# Designing a nanobody against a bacterial nucleotidyltransferase

Our target is a predicted nucleotidyltransferase from bacteria.

Target sequence: MKFGLRQIDLQYIISTISNIDEIEKAIIFGSRAKGNYKQGSDIDIAIVGEKINFSVVARLHSMLEEFSPTPYFFDIVDFTHLEHKDLSEHIQRVGQIIYER

Starting nanobody, numbered sequentially along the chain: EVQLLESGGGEVQPGGSLRLSCAASGFTFRSKPMSWYRQAPGKQREWVSTINDEGETAYAESVKGRFTISRDNAKNTLYLQMSSLRAEDTAVYYCATPEGGSRTSFSRLYMAYWGQGTLVTVKP

In silico complex, binder last:
Amino acid sequence: MKFGLRQIDLQYIISTISNIDEIEKAIIFGSRAKGNYKQGSDIDIAIVGEKINFSVVARLHSMLEEFSPTPYFFDIVDFTHLEHKDLSEHIQRVGQIIYER
Amino acid sequence: EVQLLESGGGEVQPGGSLRLSCAASGFTFRSKPMSWYRQAPGKQREWVSTINDEGETAYAESVKGRFTISRDNAKNTLYLQMSSLRAEDTAVYYCATPEGGSRTSFSRLYMAYWGQGTLVTVKP
Repeated sequence: MKFGLRQIDLQYIISTISNIDEIEKAIIFGSRAKGNYKQGSDIDIAIVGEKINFSVVARLHSMLEEFSPTPYFFDIVDFTHLEHKDLSEHIQRVGQIIYER
Repeated sequence: EVQLLESGGGEVQPGGSLRLSCAASGFTFRSKPMSWYRQAPGKQREWVSTINDEGETAYAESVKGRFTISRDNAKNTLYLQMSSLRAEDTAVYYCATPEGGSRTSFSRLYMAYWGQGTLVTVKP
């Protein structure tokens, strides 16, 4: 299990992200990237792309939630336009790329 | 000091409606995205809906078509109109806003300020 996720769940996440043209790269961060997650931990994903806007983030979140098993909650961060220094540094330090076009 | 104060919670029957309000002060309300979250007993806090400074809205799949987020920038107030309420909507509802300016992210980790919450109970 990578990031505490079954391979089928990780592949579903990557496939969903890959269907959104505005997303150029996706990075898993937080406890699942650090390896200190619990079974019900959120899946924290930072997305990269110059064309990412509010509707792109909303669409990805909706697509992931529609098909996700109940114990998973997703947090989606627009990393390209992020204005949060501590969060940005955390993603840079511990983030692991899961998708790149 | 940033303050967020939710109100409008209460008990309702299944299929009923409630309107929640969040009075905001201590920041430039019109320039900030505003979000609703909820937390049911024994569960993690869950994103419900967001409205940004341009009026764009997004909803969790579990509430689409039943809940409507809106804002009144003249009154510095965020609203959540809830209809067709179900037992699973029972939770404490919180409003939240990030530290920085208007951004596209809905992550709980991005939210810096939270209200005290208002309880919504949908009777079985």

Every structure and outcome I describe comes from computation, and none from measurement.

## CDR2 and CDR3

Trial 1 is A58Y, in the binder's CDR2, where the alanine rests against target F54. The resulting complex is likely far looser than with the baseline, our starting design. No reliable pose emerges, and I suspect that a tyrosine ring has no room here.

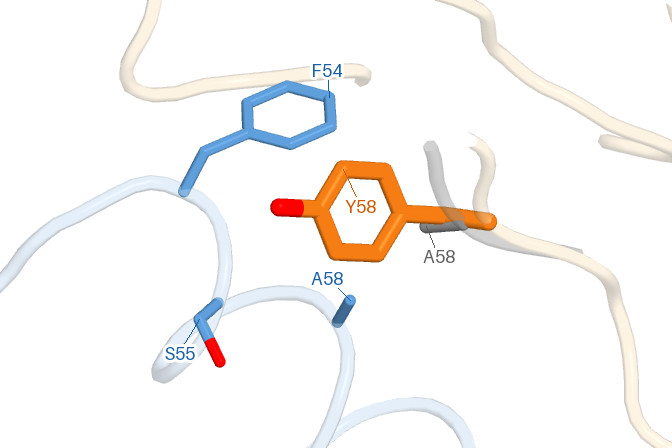
Binder A58Y beside target F54, S55 and A58, with the old side chain gray, the new one orange and target residues blue. In every panel, a dashed line is a polar contact in that particular model; the text counts only contacts that most of the models share.

Trial 2 pairs S105G and L109H in CDR3. The serine hydrogen-bonds to the backbone of target D78, and the leucine leans on target F29. The change is predicted to be about neutral for binding. G105 only grazes target I76, H109 hydrogen-bonds to target D42, and binder R108 loses its backbone bond to target D75. Gains and losses may cancel.

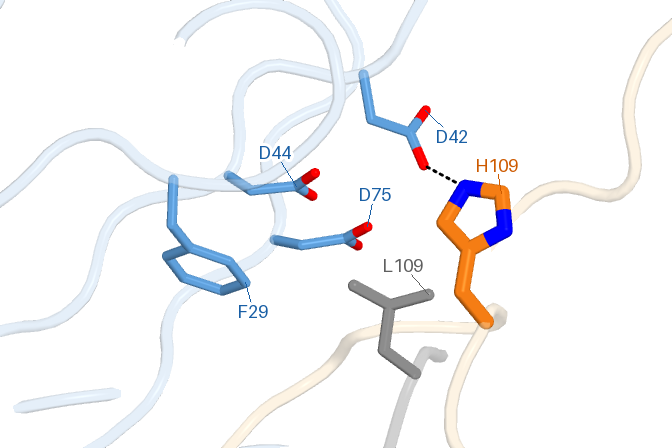
L109H among target F29, D42, D44 and D75.

Trial 3 combines R103K and Y110R. Binder R103 touches target H81 and forms a salt bridge with E83, while binder Y110 lies against target L82, H84 and L87. If both substitutions are made, binding is likely to be poorer. The pose shifts, K103 finds no lasting partner, and R110 turns to target D42 and F73. Its new salt bridge apparently cannot repay the lost contacts.

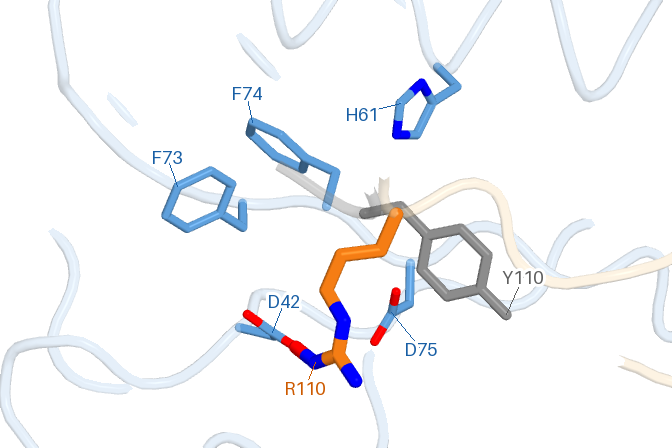
Y110R near target D42, F73 and D75, with the old binder laid onto the new pose.

Trial 4 makes T57I in CDR2 and G101A in CDR3, where the old residues just brush target F54 and E83, respectively. The way I see it, this is a predicted gain for binding, and both enter the baseline. Yet I57 still only brushes F54, A101 has no steady contact, and binder T50 comes away from F54. The contacts don't explain this result.

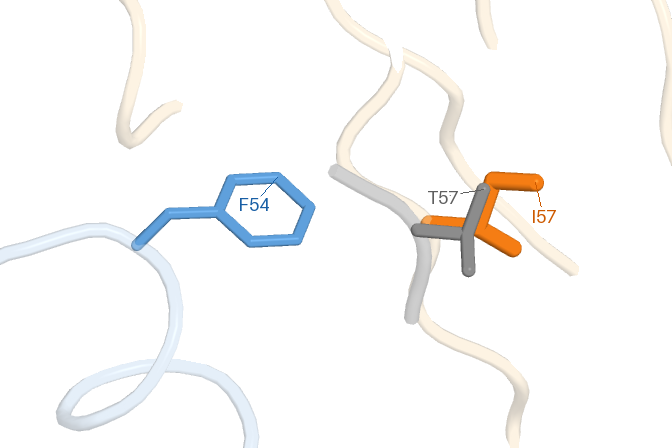
T57I beside target F54.

Trial 5 reverses one substitution with I57T and adds L109T. The isoleucine skims target F54, and the leucine sits against target F29 and L87. The expected effect on affinity is beneficial, so the baseline now carries G101A and L109T. In a shifted pose, T57 still skims F54, but T109 hydrogen-bonds to target D42 and D75, and binder R103 gains a salt bridge to target D78. A small hydroxyl side chain plausibly suits those acids, though this trial doesn't separate the two substitutions.

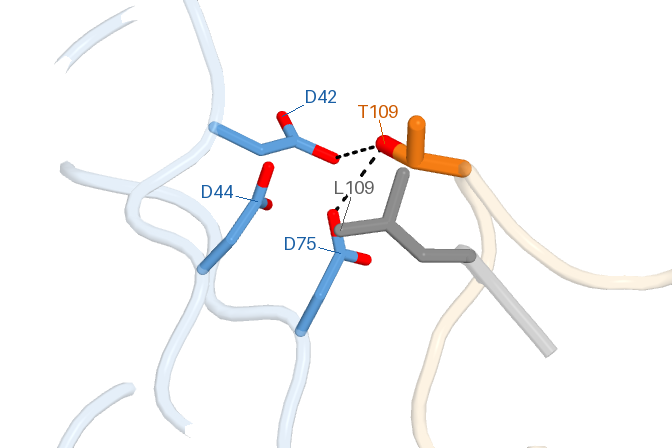
L109T near target D42, D44 and D75, with the old binder laid onto the new pose.

## The target's F54 helix and neighboring surfaces

Trial 6 brings N52F and R103V. The CDR2 asparagine contacts target F54, and the arginine engages target D78, H81 and L82. This complex is likely much looser than with the baseline. There is no dependable pose to inspect, so crowding at F54 is only my guess.

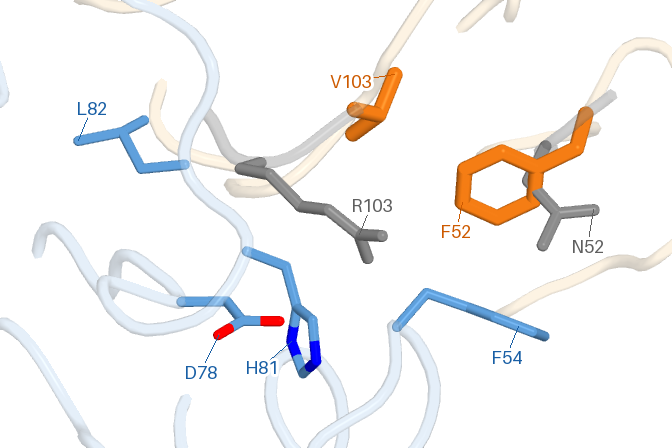
N52F and R103V with target F54, D78, H81 and L82.

Trial 7 is E56Y with Y110D. The CDR2 glutamate lies on target F54; the tyrosine now touches target F29, D75 and L87 and hydrogen-bonds to D44. The change hurts predicted binding. As the pose shifts, Y56 stays on F54, while D110 touches L87 and hydrogen-bonds to target H84. Trading a broad ring for a negative charge near target acids may be the cost.

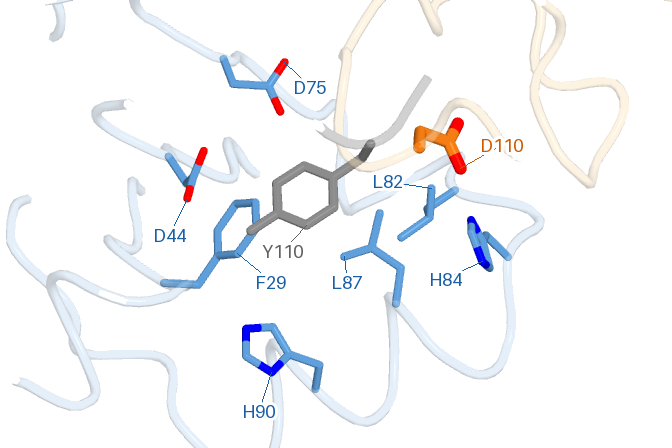
Y110D among target F29, D44, D75, H84 and L87.

Trial 8 makes N52I and F106W. Binder N52 touches target F54. Binder F106 nestles against the target helix at F54, V57, A58 and H61, and shares a backbone hydrogen bond with target I76. With these substitutions, binding is likely to be far poorer. No convincing pose is found. Tryptophan may be too large, or position 52 may need its polar side chain, since both hydrophobic replacements come in pairs that fare badly.

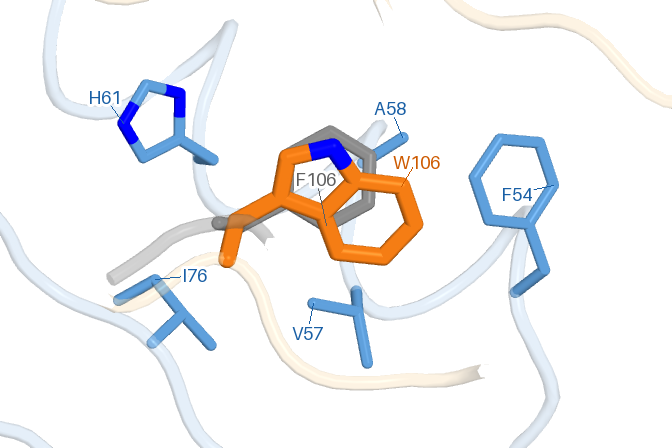
F106W against target F54, V57, A58, H61 and I76.

Trial 9 tries A58L alone, at the binder alanine that meets target F54. I read this as a large loss for predicted binding. As with tyrosine, no trustworthy pose results, which suggests a space too tight for bulky side chains.

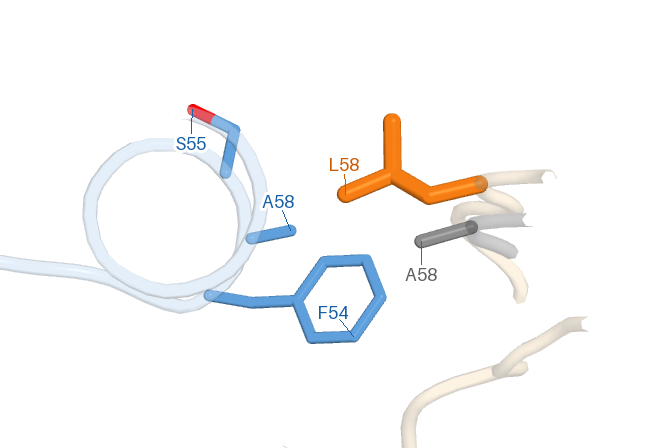
Binder A58L beside target F54, S55 and A58.

Trial 10 introduces F106M and R108M. The phenylalanine covers the target helix, while the arginine forms a salt bridge with target D42, touches F73 and bonds through its backbone to D75. The expected effect on affinity is strongly detrimental. The pose moves, M106 keeps only target V57 and A58, and M108 keeps only the backbone bond. Both the missing ring and the missing charge could matter.

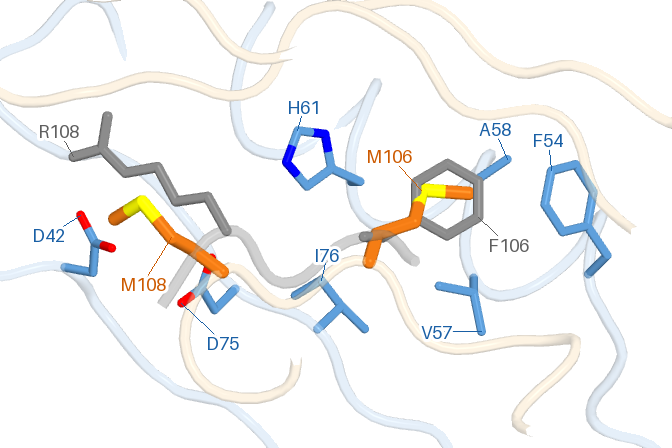
F106M and R108M with target D42, F54, V57, A58, H61 and D75.

## CDR1

Trial 11 is S31L, at a serine with no regular contact with the target. The complex is likely about as tight as with the baseline, which keeps its serine. Leucine finds no partner either, presumably because it lies too far away.

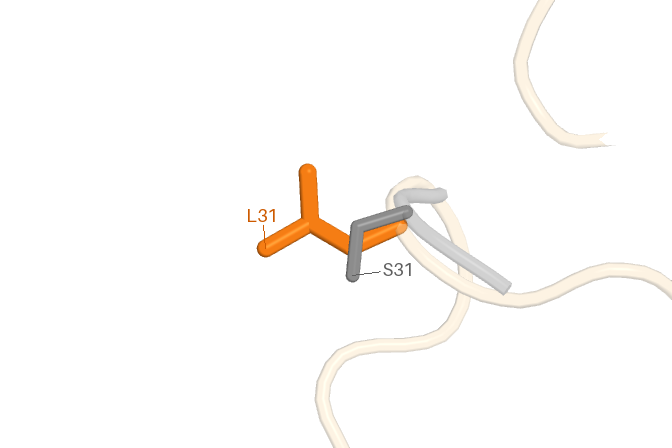
S31L, with no target residue close enough to draw.

## CDR3 between the target's acids and helix

Trial 12 makes T109S, at the threonine that hydrogen-bonds to target D42 and D75. The change is predicted to hurt binding greatly. Serine retains a hydroxyl but hardly reaches D75, and binder Y110 loses target F29. I infer that threonine's methyl group helps hold the hydroxyl and the surrounding loop in place.

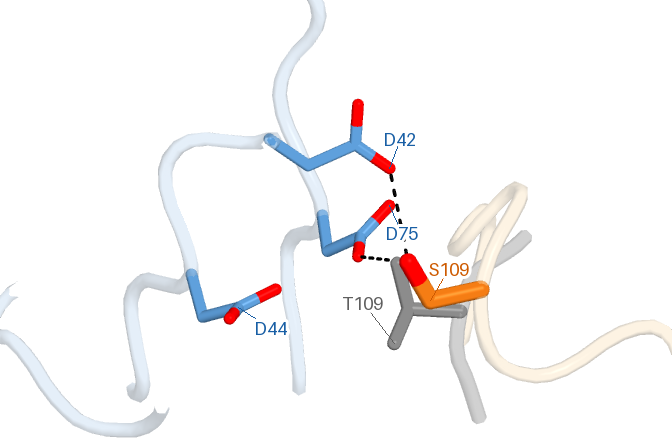
T109S near target D42, D44 and D75.

Trial 13 combines T57L and R108M. The threonine grazes target F54, and the arginine engages target D42, F73 and D75. If we make both, binding is likely to be much poorer. In a shifted pose, L57 still only grazes F54, while M108 loses the salt bridge and F73. Both trials containing R108M fare badly, pointing to the arginine without isolating it.

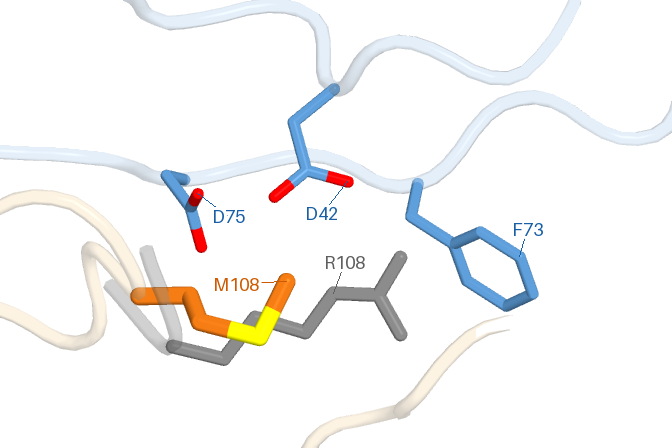
R108M near target D42, F73 and D75.

Trial 14 tests F106I alone, replacing the ring that lies on target F54, V57, A58 and H61. As I see it, this is a predicted loss for binding. Isoleucine reaches the same residues, but binder N52 loses target F54 and binder R103 loses target D78. A flat ring probably fits this surface better than a branched chain does.

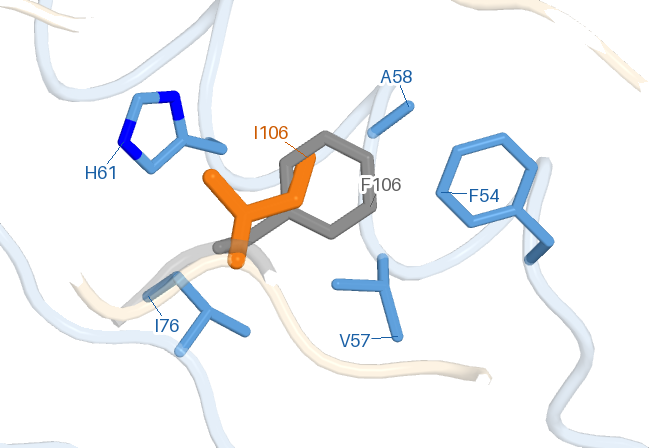
F106I against target F54, V57, A58, H61 and I76.

Trial 15 pairs T104V and Y110R. The threonine lightly touches target V77, L82 and L87, and the tyrosine contacts target F29, D44, D75 and L87. The computed effect on affinity is strongly detrimental. The pose changes, V104 meets target F54, and R110 forms salt bridges with D44 and D75. As in trial 3, charge pairing seems a poor replacement for tyrosine's packing, though valine may share the blame.

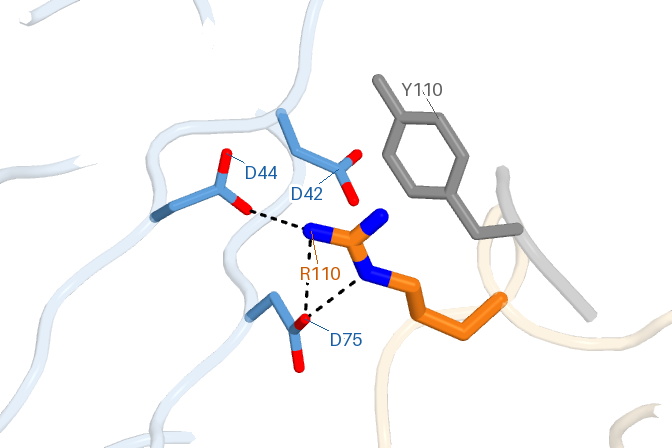
Y110R near target D42, D44 and D75, with the old binder laid onto the new pose.

Trial 16 is R103G. This arginine forms a salt bridge with target D78, hydrogen-bonds to the backbone of H81 and touches L82. The complex is likely tighter than with the baseline, and we carry the glycine forward. G103 merely skims target F54, but the pose shifts. Binder E61, in the framework, gains hydrogen bonds to target S62 and E65, while binder T109 loses its bond to target D42. Perhaps a smaller, more flexible residue lets the whole nanobody settle better.

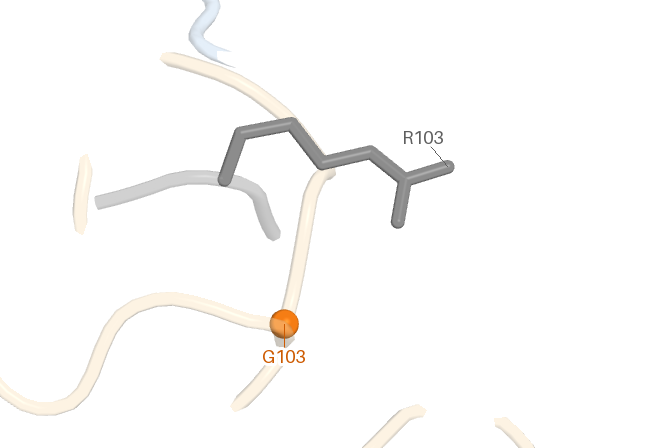
R103G, with the old binder laid onto the new pose and no target residue close enough to draw.

Trial 17 makes A58D and F106H. Both old residues touch target F54 and A58, and the phenylalanine also reaches V57, H61 and I76. The change is expected to hurt binding severely. D58 keeps the alanine's contacts, but H106 loses F54 and the backbone bond to I76. Polar side chains probably suit this largely hydrophobic patch poorly.

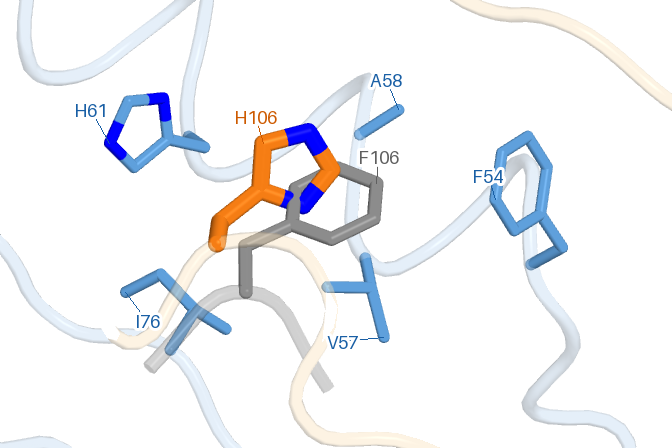
F106H against target F54, V57, A58, H61 and I76.

## The whole interface

The best design comes from trial 16 and carries G101A, R103G and L109T. Its interface is modelled with confidence, and it is predicted to bind far better than the start.

Final sequence: EVQLLESGGGEVQPGGSLRLSCAASGFTFRSKPMSWYRQAPGKQREWVSTINDEGETAYAESVKGRFTISRDNAKNTLYLQMSSLRAEDTAVYYCATPEGASGTSFSRTYMAYWGQGTLVTVKP

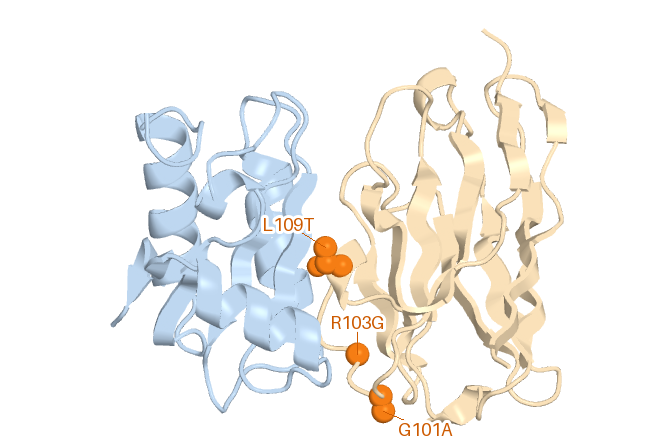
The final complex, with the target pale blue, the binder pale orange and side chains that differ from the start as orange spheres.

So what does this target want? At its F54 helix, the predictions favor phenylalanine at binder position 106 and a small alanine at 58, with binder T50, N52 and E56 alongside. Binder framework residues W47, E61 and K64 extend the contact along that helix.

In CDR3, they favor a positive R108 facing target D42 and D75, and an aromatic Y110 against target L82 and H84, though both lessons come from paired substitutions. They prefer glycine to arginine at 103, and threonine to serine at 109, although T109's hydrogen bonds don't persist in the final pose. Backbone hydrogen bonds from binder A101 and S102 to target E83 appear to help secure the loop.

The predictions argue against bulk at binder position 58, polar replacements for its A58 and F106 together, and giving up the ring at 110 for a charge.